The target is a DUF1905 domain-containing protein from Alphaproteobacteria: MSYSFTGRLWRWQGEAPASWIFVTLPGDIAFEIKCQVADRRAWGSVAVEARIGATAWHTSLFPEKAAGSYLLPIKASVRKTENLGDGDEATIELTVKG

The starting binder is an antibody Fv: VH: QVQLQESGPGLVKPSETLSLTCTVSGGSDDEDVSVLGWIRQPPGKGLEWIGSIYFPFTPYYNPSLKSRVTISVDTSKNQFSLKMNSMTAADTAVYYCARGDDEFDDDDDDDDYEPKIYWGQGTLVTVSS VL: QSALTQPPSVSGAPGQRVAISCTGSSAGFIAGNGVHWYQQLPRTAPKLLIYGSDKRASGVPDRFSGSQSGTSASLVITGLQPEDEADYFCQSLDNSDMHLVFGTGTKVTVL

Structure prediction before any mutation:
């Protein structure tokens, strides 16, 4: 099952020393993904292949209770290749694995 | 590949605080995300989940332990830690750190993936005066 | 609170089949989440055998299989070998989807 949406990149502002950048999934897409993987998930993360433009990579979605959604981490290498930074919007294609 | 090693004291006095550190080595990418957890096993008994920390460092705890447990991460040292206050003899157990990764097959047209769960060797913590 | 119930022990002779059940305290508990199975050999850390209820981890012999039906999951060992003597745990998530829950554990004895 694949999904497509536009999301805004945002920088993690918490206590971590390193700089992490994420996109928060739209709530309806997050709900559909949760339903799709519910019978297989045992550690909470959701394995995905993500694509921005021509750049694809493998990563995981992590549940975010406050937002009622998932967070998608955007690797520094992907951001460099696609010329993206904090505050930018990107069109993201997700393919859920597992 | 990925290896986890627990470190900390093997003996703790009643009412004191346990402090354990897990060092993670052998990762392939500094930006890889994962689920990091602490699990314990009293001698001759089953596994009890203490808590996990989800990227980006949001912790979740076993409700029965939540009031006295803190899990934290130090990414600059590739370490994550457990602190548990008010230790009693009932807390004597082997303590494991663990890491859950989602790993993908390299095949061009294959969408298979496999979760990888890495466990430390475990460290026995005895609570005794 | 939430627990996954397993039989305390099962036994079989070499070559035989044993099955281990894993049942949630609430019927919707397992039906809403996947199950991992772990083997714990004496004095060692657990090792993942089955993930997502029915998929074998890399390097696990095909005599190990898993399934899920309704409110319970099962681990089956066919062609039982002496080295299969170990503790086996199921593991899933609770209704919050953020808390890990382990089964009570099953000791497999090879006669």
């Amino acid at each position: 099952m694949s999904y497509s949406f536009t999301g805004r990149l945002w920088r993690w502002q918490g206590e971590a020393p390193a700089s992490w950048i994420f996109v928060t999934l739209p709530g309806d897409i997050a709900f559909e993904i949760k339903c799709q993987v519910a019978d297989r998930r045992a550690w909470g993360s959701v394995a995905v292949e993500a694509r921005i433009g021509a750049t694809a990579w493998h990563t995981s979605l992590f549940p975010e209770k406050a937002a009622g959604s998932y967070l998608l981490p955007i690797k520094a290498s992907v951001r460099k290749t696609e010329n993206l930074g904090d505050g930018d919007e990107a069109t993201i294609e997700l393919t859920v694995k597992g | 590949q990925v290896q986890l090693q627990e470190s900390g004291p093997g003996l703790v006095k009643p009412s004191e605080t346990l402090s354990l550190t897990c060092t993670v080595s052998g990762g392939s990418d500094d930006e890889d995300v994962s689920v990091l957890g602490w699990i314990r096993q009293p001698p001759g008994k089953g596994l009890e989940w203490i808590g996990s920390i989800y990227f980006p460092f949001t912790p979740y705890y076993n409700p029965s332990l939540k009031s006295r447990v803190t899990i934290s991460v130090d990414t600059s040292k590739n370490q994550f830690s457990l602190k548990m206050n008010s230790m009693t003899a009932a807390d004597t157990a082997v303590y494991y750190c663990a890491r859950g990764d989602d790993e993908f097959d390299d095949d061009d047209d294959d969408d298979d993936y496999e979760p990888k769960i890495y466990w430390g060797q475990g460290t026995l913590v005895t609570v005794s005066s | 609170q939430s627990a996954l119930t397993q039989p305390p022990s099962v036994s079989g002779a070499p070559g035989q089949r044993v099955a281990i059940s894993c049942t949630g305290s609430s019927a919707g508990f397992i039906a809403g989440n996947g199950v991992h199975w772990y083997q714990q050999l004496p004095r060692t850390a657990p090792k993942l055998l089955i993930y997502g209820s029915d998929k074998r981890a890399s390097g696990v012999p095909d005599r190990f299989s898993g399934s899920q039906s309704g409110t319970s999951a099962s681990l089956v060992i066919t062609g039982l070998q002496p080295e299969d003597e170990a503790d086996y745990f199921c593991q899933s998530l609770d209704n919050s989807d953020m808390h890990l829950v382990f089964g009570t554990g099953t000791k497999v004895t090879v006669l």

The site includes an aromatic patch (Trp12, Trp20, Phe22, Phe62) facing CDR-H1 and CDR-H2, and a loop from Ala38 to Ser45 whose Trp43 meets both antibody chains. Binder residues carry H: or L: and are numbered sequentially along each chain; target residues have no prefix. All structures and outcomes are computed, and none has experimental confirmation. Each round modifies the reference, the best design so far, and only improvements are kept.

## Round 1

The replacements are H:Phe55Tyr, H:Asp111Asn and L:Gly32Val. H:Phe55 rests against Trp20, Phe22 and Phe62, H:Asp111 forms a salt bridge with Lys97, and L:Gly32 grazes Ala38 and Asp39.

This binder is predicted to bind less avidly than the reference. H:Tyr55 keeps only Trp20, and neutral H:Asn111 cannot form the salt bridge. Either loss could contribute.

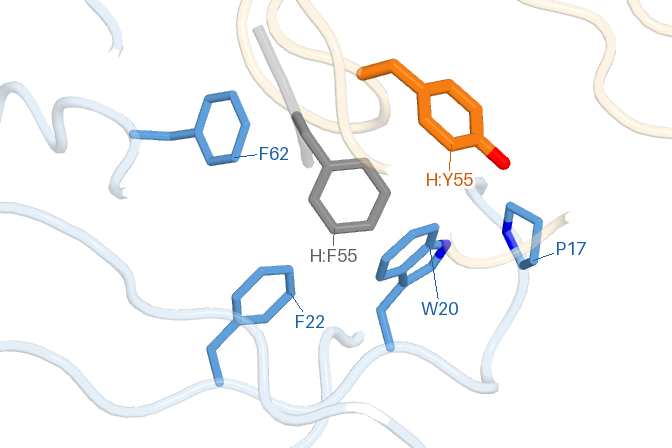
H:Phe55Tyr beside Trp20, Phe22 and Phe62, with the old side chain gray, the new orange and the target blue. Throughout, dashed lines are the polar contacts of just the one model drawn; only those that persist from model to model count as bonds in the text.

## Round 2

This round combines H:Asp32Glu, H:Tyr54Ile, L:Gly34Lys and L:Met98Phe. H:Asp32 pairs with Lys75, H:Tyr54 hydrogen-bonds to the Trp43 backbone, L:Gly34 bonds backbone to backbone with Ala38 and Arg41, and L:Met98 touches Pro63 and Lys65.

Predicted affinity holds about steady, and the reference stays. The binder shifts and loses those polar bonds, while H:Ile54 meets Phe62 and L:Phe98 reaches Lys34 and Arg40. New packing may offset the losses.

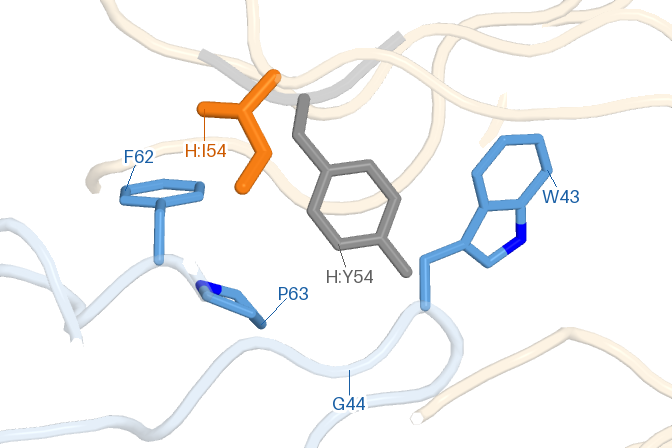
H:Tyr54Ile with Trp43, Gly44, Phe62 and Pro63.

## Round 3

Next come H:Tyr54His, L:Gly34Asp and L:Gly52Ala. Besides bonding to Trp43, H:Tyr54 covers Gly44 and Pro63. L:Gly34 holds the target loop's backbone, and L:Gly52 brushes Arg40.

The combination seems to diminish modelled affinity. L:Asp34 gains a salt bridge with Arg40, but the shorter H:His54 retains only Pro63. The new charge pair apparently fails to repay what is lost.

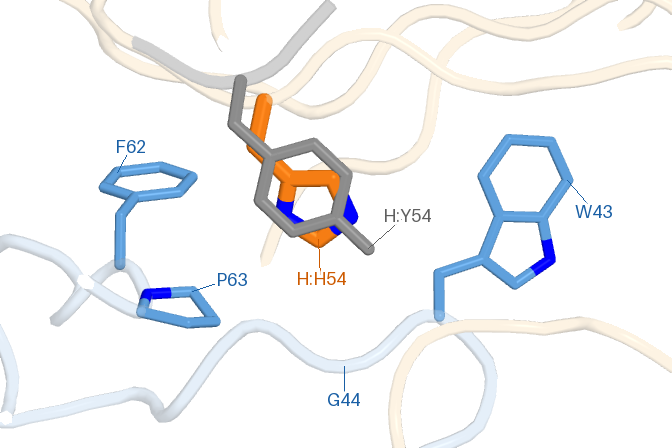
H:Tyr54His with Trp43, Gly44, Phe62 and Pro63.

## Round 4

Here H:Arg99Ser joins L:Gly34Ala and L:Leu93Ile. H:Arg99 skims Trp43, L:Gly34 bonds to Ala38 and Arg41, and L:Leu93 in CDR-L3 lies along Arg41, Ala42 and Trp43.

Put simply, the binder is expected to stick less tightly. It shifts, L:Ala34 loses the Arg41 bond and L:Ile93 loses Ala42, suggesting that this loop is sensitive to small changes in shape.

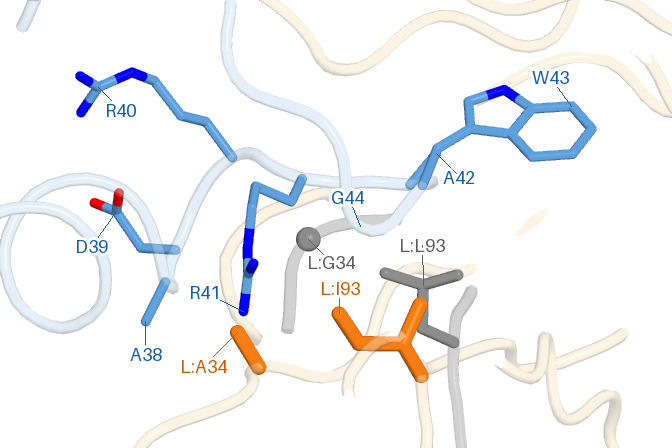
L:Leu93Ile and L:Gly34Ala along Ala38 to Gly44.

## Round 5

The replacements are H:Asp29Gln, L:Asn33Tyr, L:Gly34Trp and L:His36Trp. H:Asp29 has no lasting contact. In CDR-L1, L:Asn33 grazes the target loop, L:Gly34 bonds to it and L:His36 touches Ala42.

On evaluation, predicted binding is far weaker. L:Trp36 spreads over Arg41 to Trp43, but L:Trp34 loses the backbone bonds and heavy-chain contacts loosen. So many large rings probably crowd the loop.

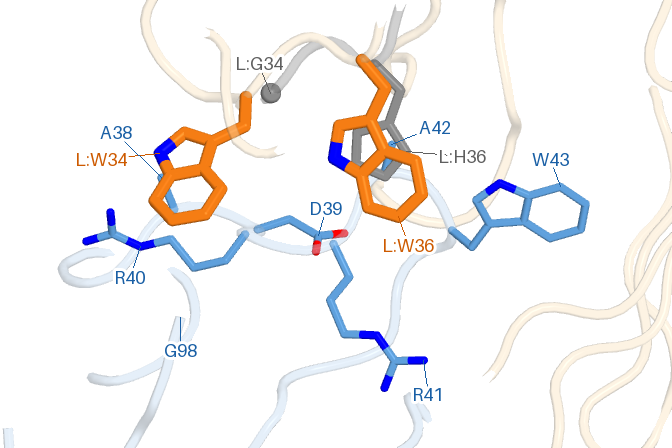
L:Gly34Trp and L:His36Trp near Ala38 to Trp43 and Gly98.

## Round 6

This round tries H:Ser34Ala, H:Ala98Leu and L:Gly34Leu. H:Ser34 and H:Ala98 lightly touch Phe62 and Trp43, respectively, and L:Gly34 makes its backbone bonds.

The model suggests this binder should bind far less avidly than the reference. H:Leu98 presses on Trp43 and L:Leu34 on Asp39 and Arg40, but the backbone bonds vanish. Nonpolar leucine is plausibly a poor partner for that charged pair.

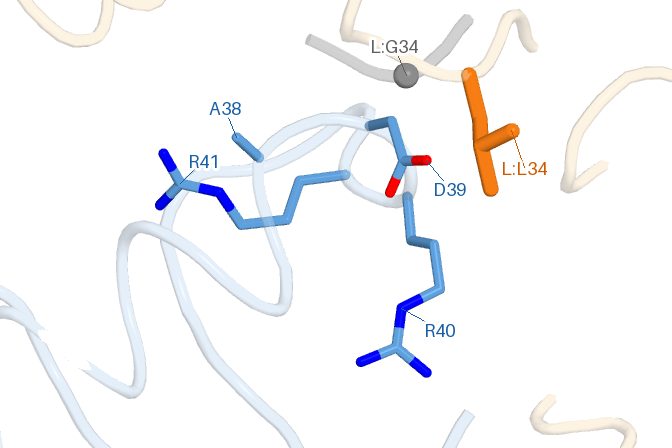
L:Gly34Leu with Ala38, Asp39, Arg40 and Arg41.

## Round 7

Glutamate enters through H:Asp32Glu, L:Asn33Glu and L:Asp97Glu. H:Asp32 pairs with Lys75, L:Asp97 pairs with Lys34 and Arg41, and L:Asn33 skirts the target loop.

Computed affinity goes down. H:Glu32 leaves Lys75, L:Glu97 trades its partners for Lys65, and L:Glu33 stays peripheral. Salt bridges depend on reach as well as charge, so the extra methylene may misplace a carboxylate.

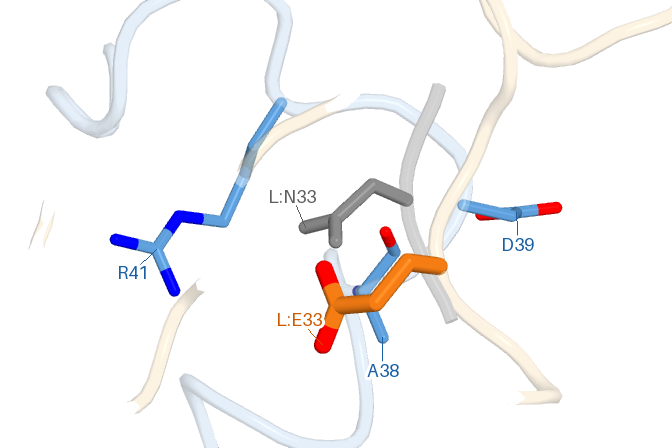
L:Asn33Glu near Ala38, Asp39 and Arg41.

## Round 8

Next are H:Phe55Val, H:Ile117Leu and L:Met98Gly. H:Phe55 sits in the aromatic patch, H:Ile117 in CDR-H3 touches Trp43, and L:Met98 lies against Pro63 and Lys65.

Together they seem to diminish predicted affinity sharply. H:Val55 and H:Leu117 keep their partners, whereas L:Gly98 loses contact. The missing methionine is one plausible cause, though altered fit at the others may also matter.

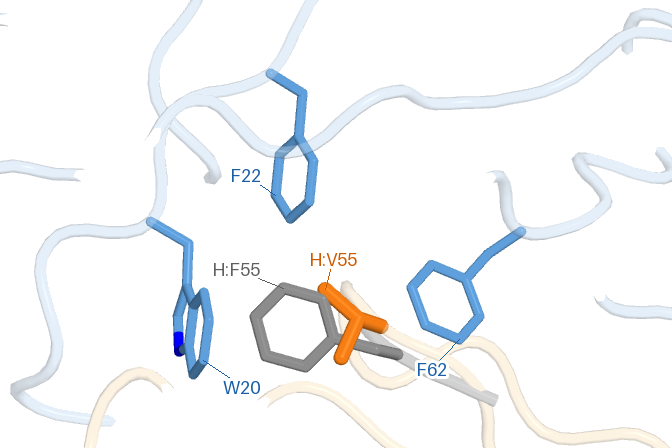
H:Phe55Val with Trp20, Phe22 and Phe62.

## Round 9

This round combines H:Pro56Leu, H:Tyr60Trp and L:Gly34Trp. H:Pro56 nestles against Trp12, Phe22 and Leu71, H:Tyr60 brushes Pro63 and Lys65, and L:Gly34 bonds to the target loop.

In short, the binder is predicted to stick far less tightly. H:Leu56 touches only Trp20, H:Trp60 makes no stable contact, and L:Trp34 again loses the backbone bonds. The binder shifts, perhaps to accommodate the added bulk.

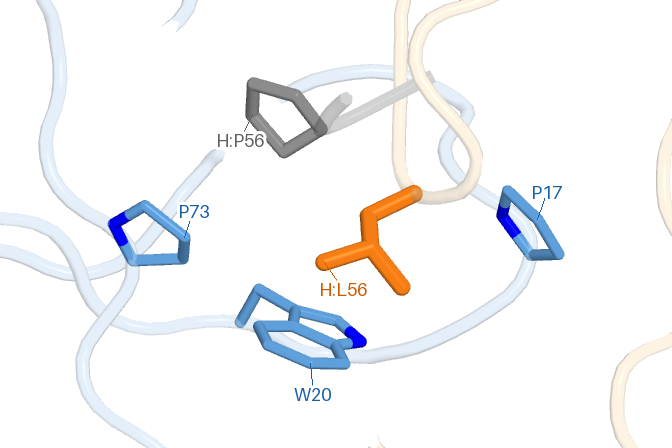
H:Pro56Leu near Pro17, Trp20 and Pro73, with the old binder laid onto the new pose.

## Round 10

The replacements are H:Val33Ile, H:Ile117Thr, L:Gly32Pro and L:Asp97Glu. H:Val33 contacts Phe62 and Pro73, H:Ile117 contacts Trp43, L:Gly32 is peripheral, and L:Asp97 bridges Lys34 and Arg41.

Evaluation predicts much weaker binding. H:Ile33 moves toward Trp20 and Phe22, H:Thr117 puts a polar group by Trp43, and L:Glu97 finds no partner. The lost salt bridges likely contribute.

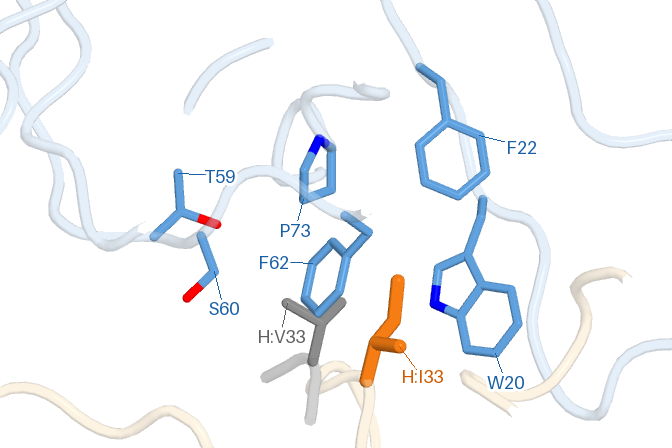
H:Val33Ile with Trp20, Phe22, Phe62 and Pro73.

## Round 11

Here H:Tyr113Phe accompanies H:Ile117Leu, L:Asp97Glu and L:Met98Gly. H:Tyr113 lies on Ala47, Lys97 and Gly98. The others touch Trp43, the Lys34–Arg41 pair, and Pro63 and Lys65, respectively.

This binder is expected to bind far less avidly. No reliable pose emerges, so contacts cannot explain the result. The last three replacements have all appeared in weaker designs, leaving the effect of H:Tyr113Phe unknown.

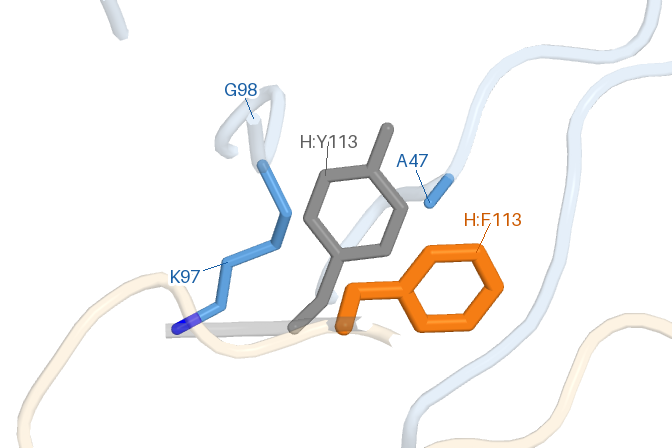
H:Tyr113Phe with Ala47, Lys97 and Gly98.

## Round 12

This round tries H:Thr58Ser, L:Asn33Glu and L:Asn95Leu. H:Thr58 grazes Glu64, L:Asn33 skirts the target loop, and L:Asn95 in CDR-L3 has no lasting contact.

Predicted affinity goes up, and this design becomes the reference. L:Leu95 packs against Lys34 and Ala38, and its backbone hydrogen-bonds to Lys34. H:Ser58 and L:Glu33 remain peripheral, so the leucine is the likeliest contributor, although it is not tested alone.

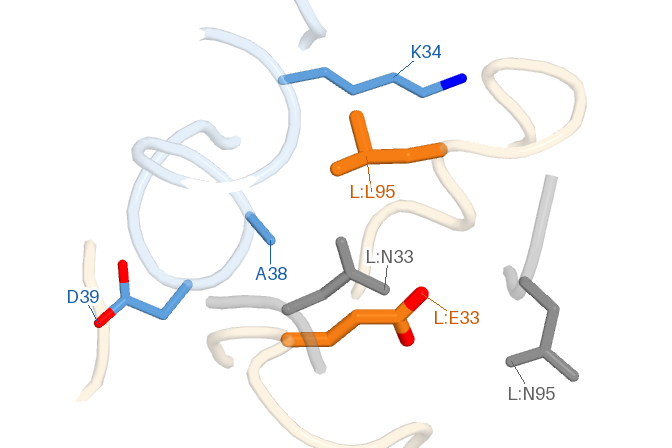
L:Asn95Leu and L:Asn33Glu near Lys34, Ala38 and Asp39, with the old binder laid onto the new pose.

## Round 13

Next come H:Phe55Pro, H:Pro56Val and L:Leu95Ile. In the current reference, H:Phe55 touches Trp20, H:Pro56 touches Trp12 and Phe22, and L:Leu95 touches Lys34 and Ala38.

The set seems to enhance modelled affinity and is carried forward. H:Pro55 meets Phe22 and Phe62, while H:Val56 reaches Trp10, Trp12, Phe22 and Leu71. L:Ile95 keeps its packing but loses the hydrogen bond. Moving the proline may reshape CDR-H2 to fit the aromatic patch.

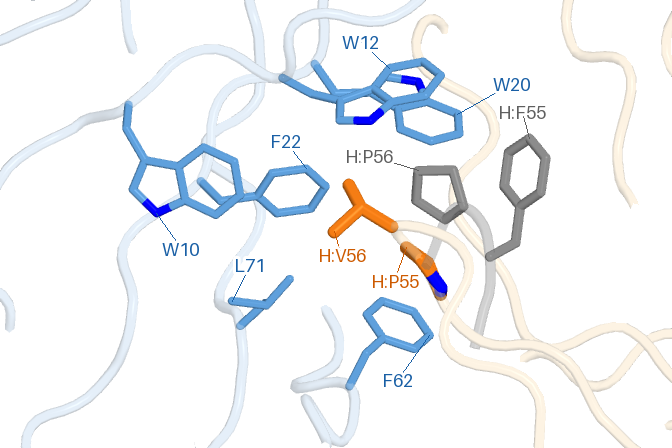
H:Pro56Val and H:Phe55Pro among Trp10, Trp12, Trp20, Phe22, Phe62 and Leu71.

## Round 14

The replacements are H:Asp29Glu, H:Gly100Ser, L:Ile95Leu and L:Leu100Phe. H:Asp29 lacks a steady partner, H:Gly100 skims Trp43, L:Ile95 covers Lys34 and Ala38, and L:Leu100 rests on Trp43.

Put simply, the binder is predicted to stick about as before, so the reference stands. H:Ser100 now packs against Trp43, and the other positions keep similar contacts, consistent with little net change.

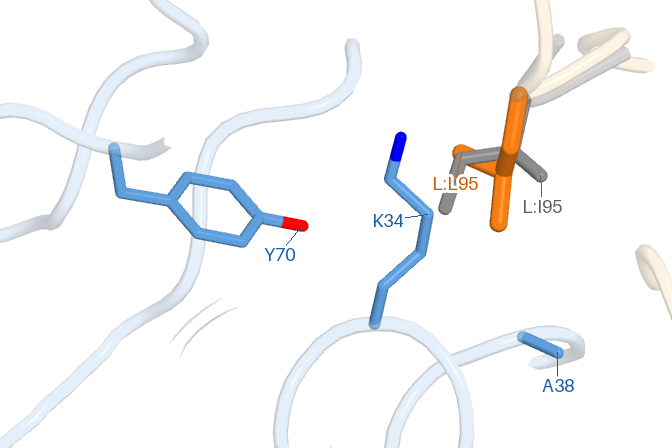
L:Ile95Leu with Lys34, Ala38 and Tyr70.

## Round 15

This round combines H:Ile117Val, L:Gly32Ala, L:Glu33Asp and L:Gly34Ala. H:Ile117 touches Trp43, L:Gly32 and L:Glu33 brush the target loop, and L:Gly34 now bonds to the Asp39 backbone.

On evaluation, computed binding is weaker. H:Val117 still meets Trp43, and L:Ala34 keeps the bond while adding packing on Asp39 and Arg40. The contacts offer no clear explanation.

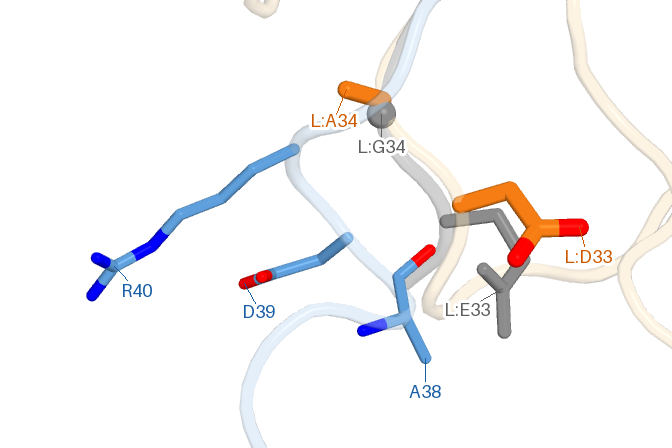
L:Gly34Ala and L:Glu33Asp with Ala38, Asp39 and Arg40.

## Round 16

Here the replacements are H:Asp30Pro, H:Pro59Ala, H:Gly100Ala and L:Ile95Leu. H:Asp30 has no stable contact, the H:Pro59 backbone bonds to Lys65, H:Gly100 skims Trp43, and L:Ile95 covers Lys34 and Ala38.

This binder is predicted to bind more avidly and becomes the reference. H:Ala100 packs against Trp43, H:Pro30 grazes Trp20, and L:Leu95 lies on Ala38 and Asp39. H:Ala59 keeps its bond, and neighboring H:Ser58 gains one to the Lys65 backbone. Removing proline may free this segment to settle closer, but no replacement is isolated.

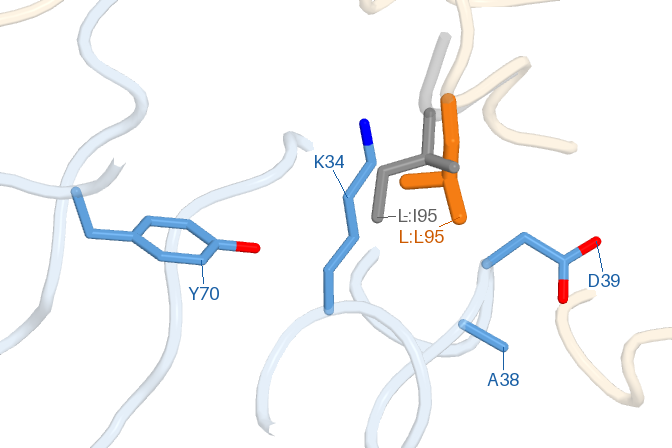
L:Ile95Leu with Lys34, Ala38, Asp39 and Tyr70.

## The resulting design

The best design comes from round 16: VH: QVQLQESGPGLVKPSETLSLTCTVSGGSDPEDVSVLGWIRQPPGKGLEWIGSIYPVFSAYYNPSLKSRVTISVDTSKNQFSLKMNSMTAADTAVYYCARADDEFDDDDDDDDYEPKIYWGQGTLVTVSS VL: QSALTQPPSVSGAPGQRVAISCTGSSAGFIAGEGVHWYQQLPRTAPKLLIYGSDKRASGVPDRFSGSQSGTSASLVITGLQPEDEADYFCQSLDLSDMHLVFGTGTKVTVL

It carries H:Asp30Pro, H:Phe55Pro, H:Pro56Val, H:Thr58Ser, H:Pro59Ala, H:Gly100Ala, L:Asn33Glu and L:Asn95Leu. Its interface is confidently modelled, and its predicted binding is far stronger than at the start.

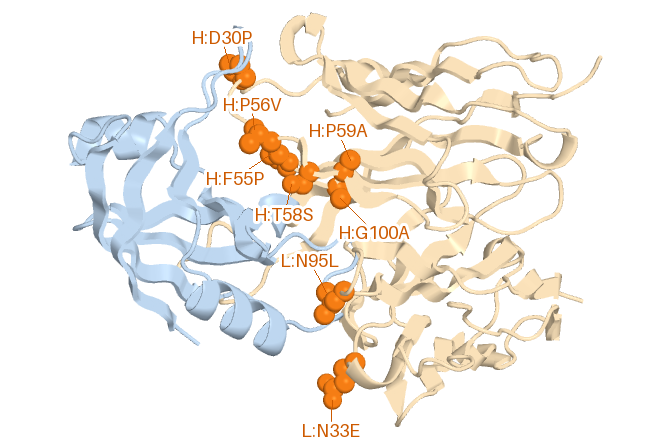
The final complex, with the target pale blue, the binder pale orange and side chains differing from the start as orange spheres.

## What the target wants

The predictions favor nonpolar enclosure of Trp43 by H:Val35, H:Ala100, H:Ile117 and L:Leu100, with hydrogen bonds from H:Tyr54 and L:Tyr38. At the aromatic patch they favor compact H:Pro55 and H:Val56 beside aromatic H:Phe57. Near Ala38 they favor leucine or isoleucine at L:95. Polar support comes from H:Ser58 and H:Ala59 at Lys65, H:Asp102 at Ser45 and Ser60, and L:Glu33 at Arg40.

Because replacements always come in groups, the cautions are inferences. The predictions discourage bulky hydrophobic residues at L:34, where glycine is retained and only the lysine design holds level. They also discourage glutamate at L:97, glycine at L:98, and exchanging H:Ile117 for leucine, valine or threonine.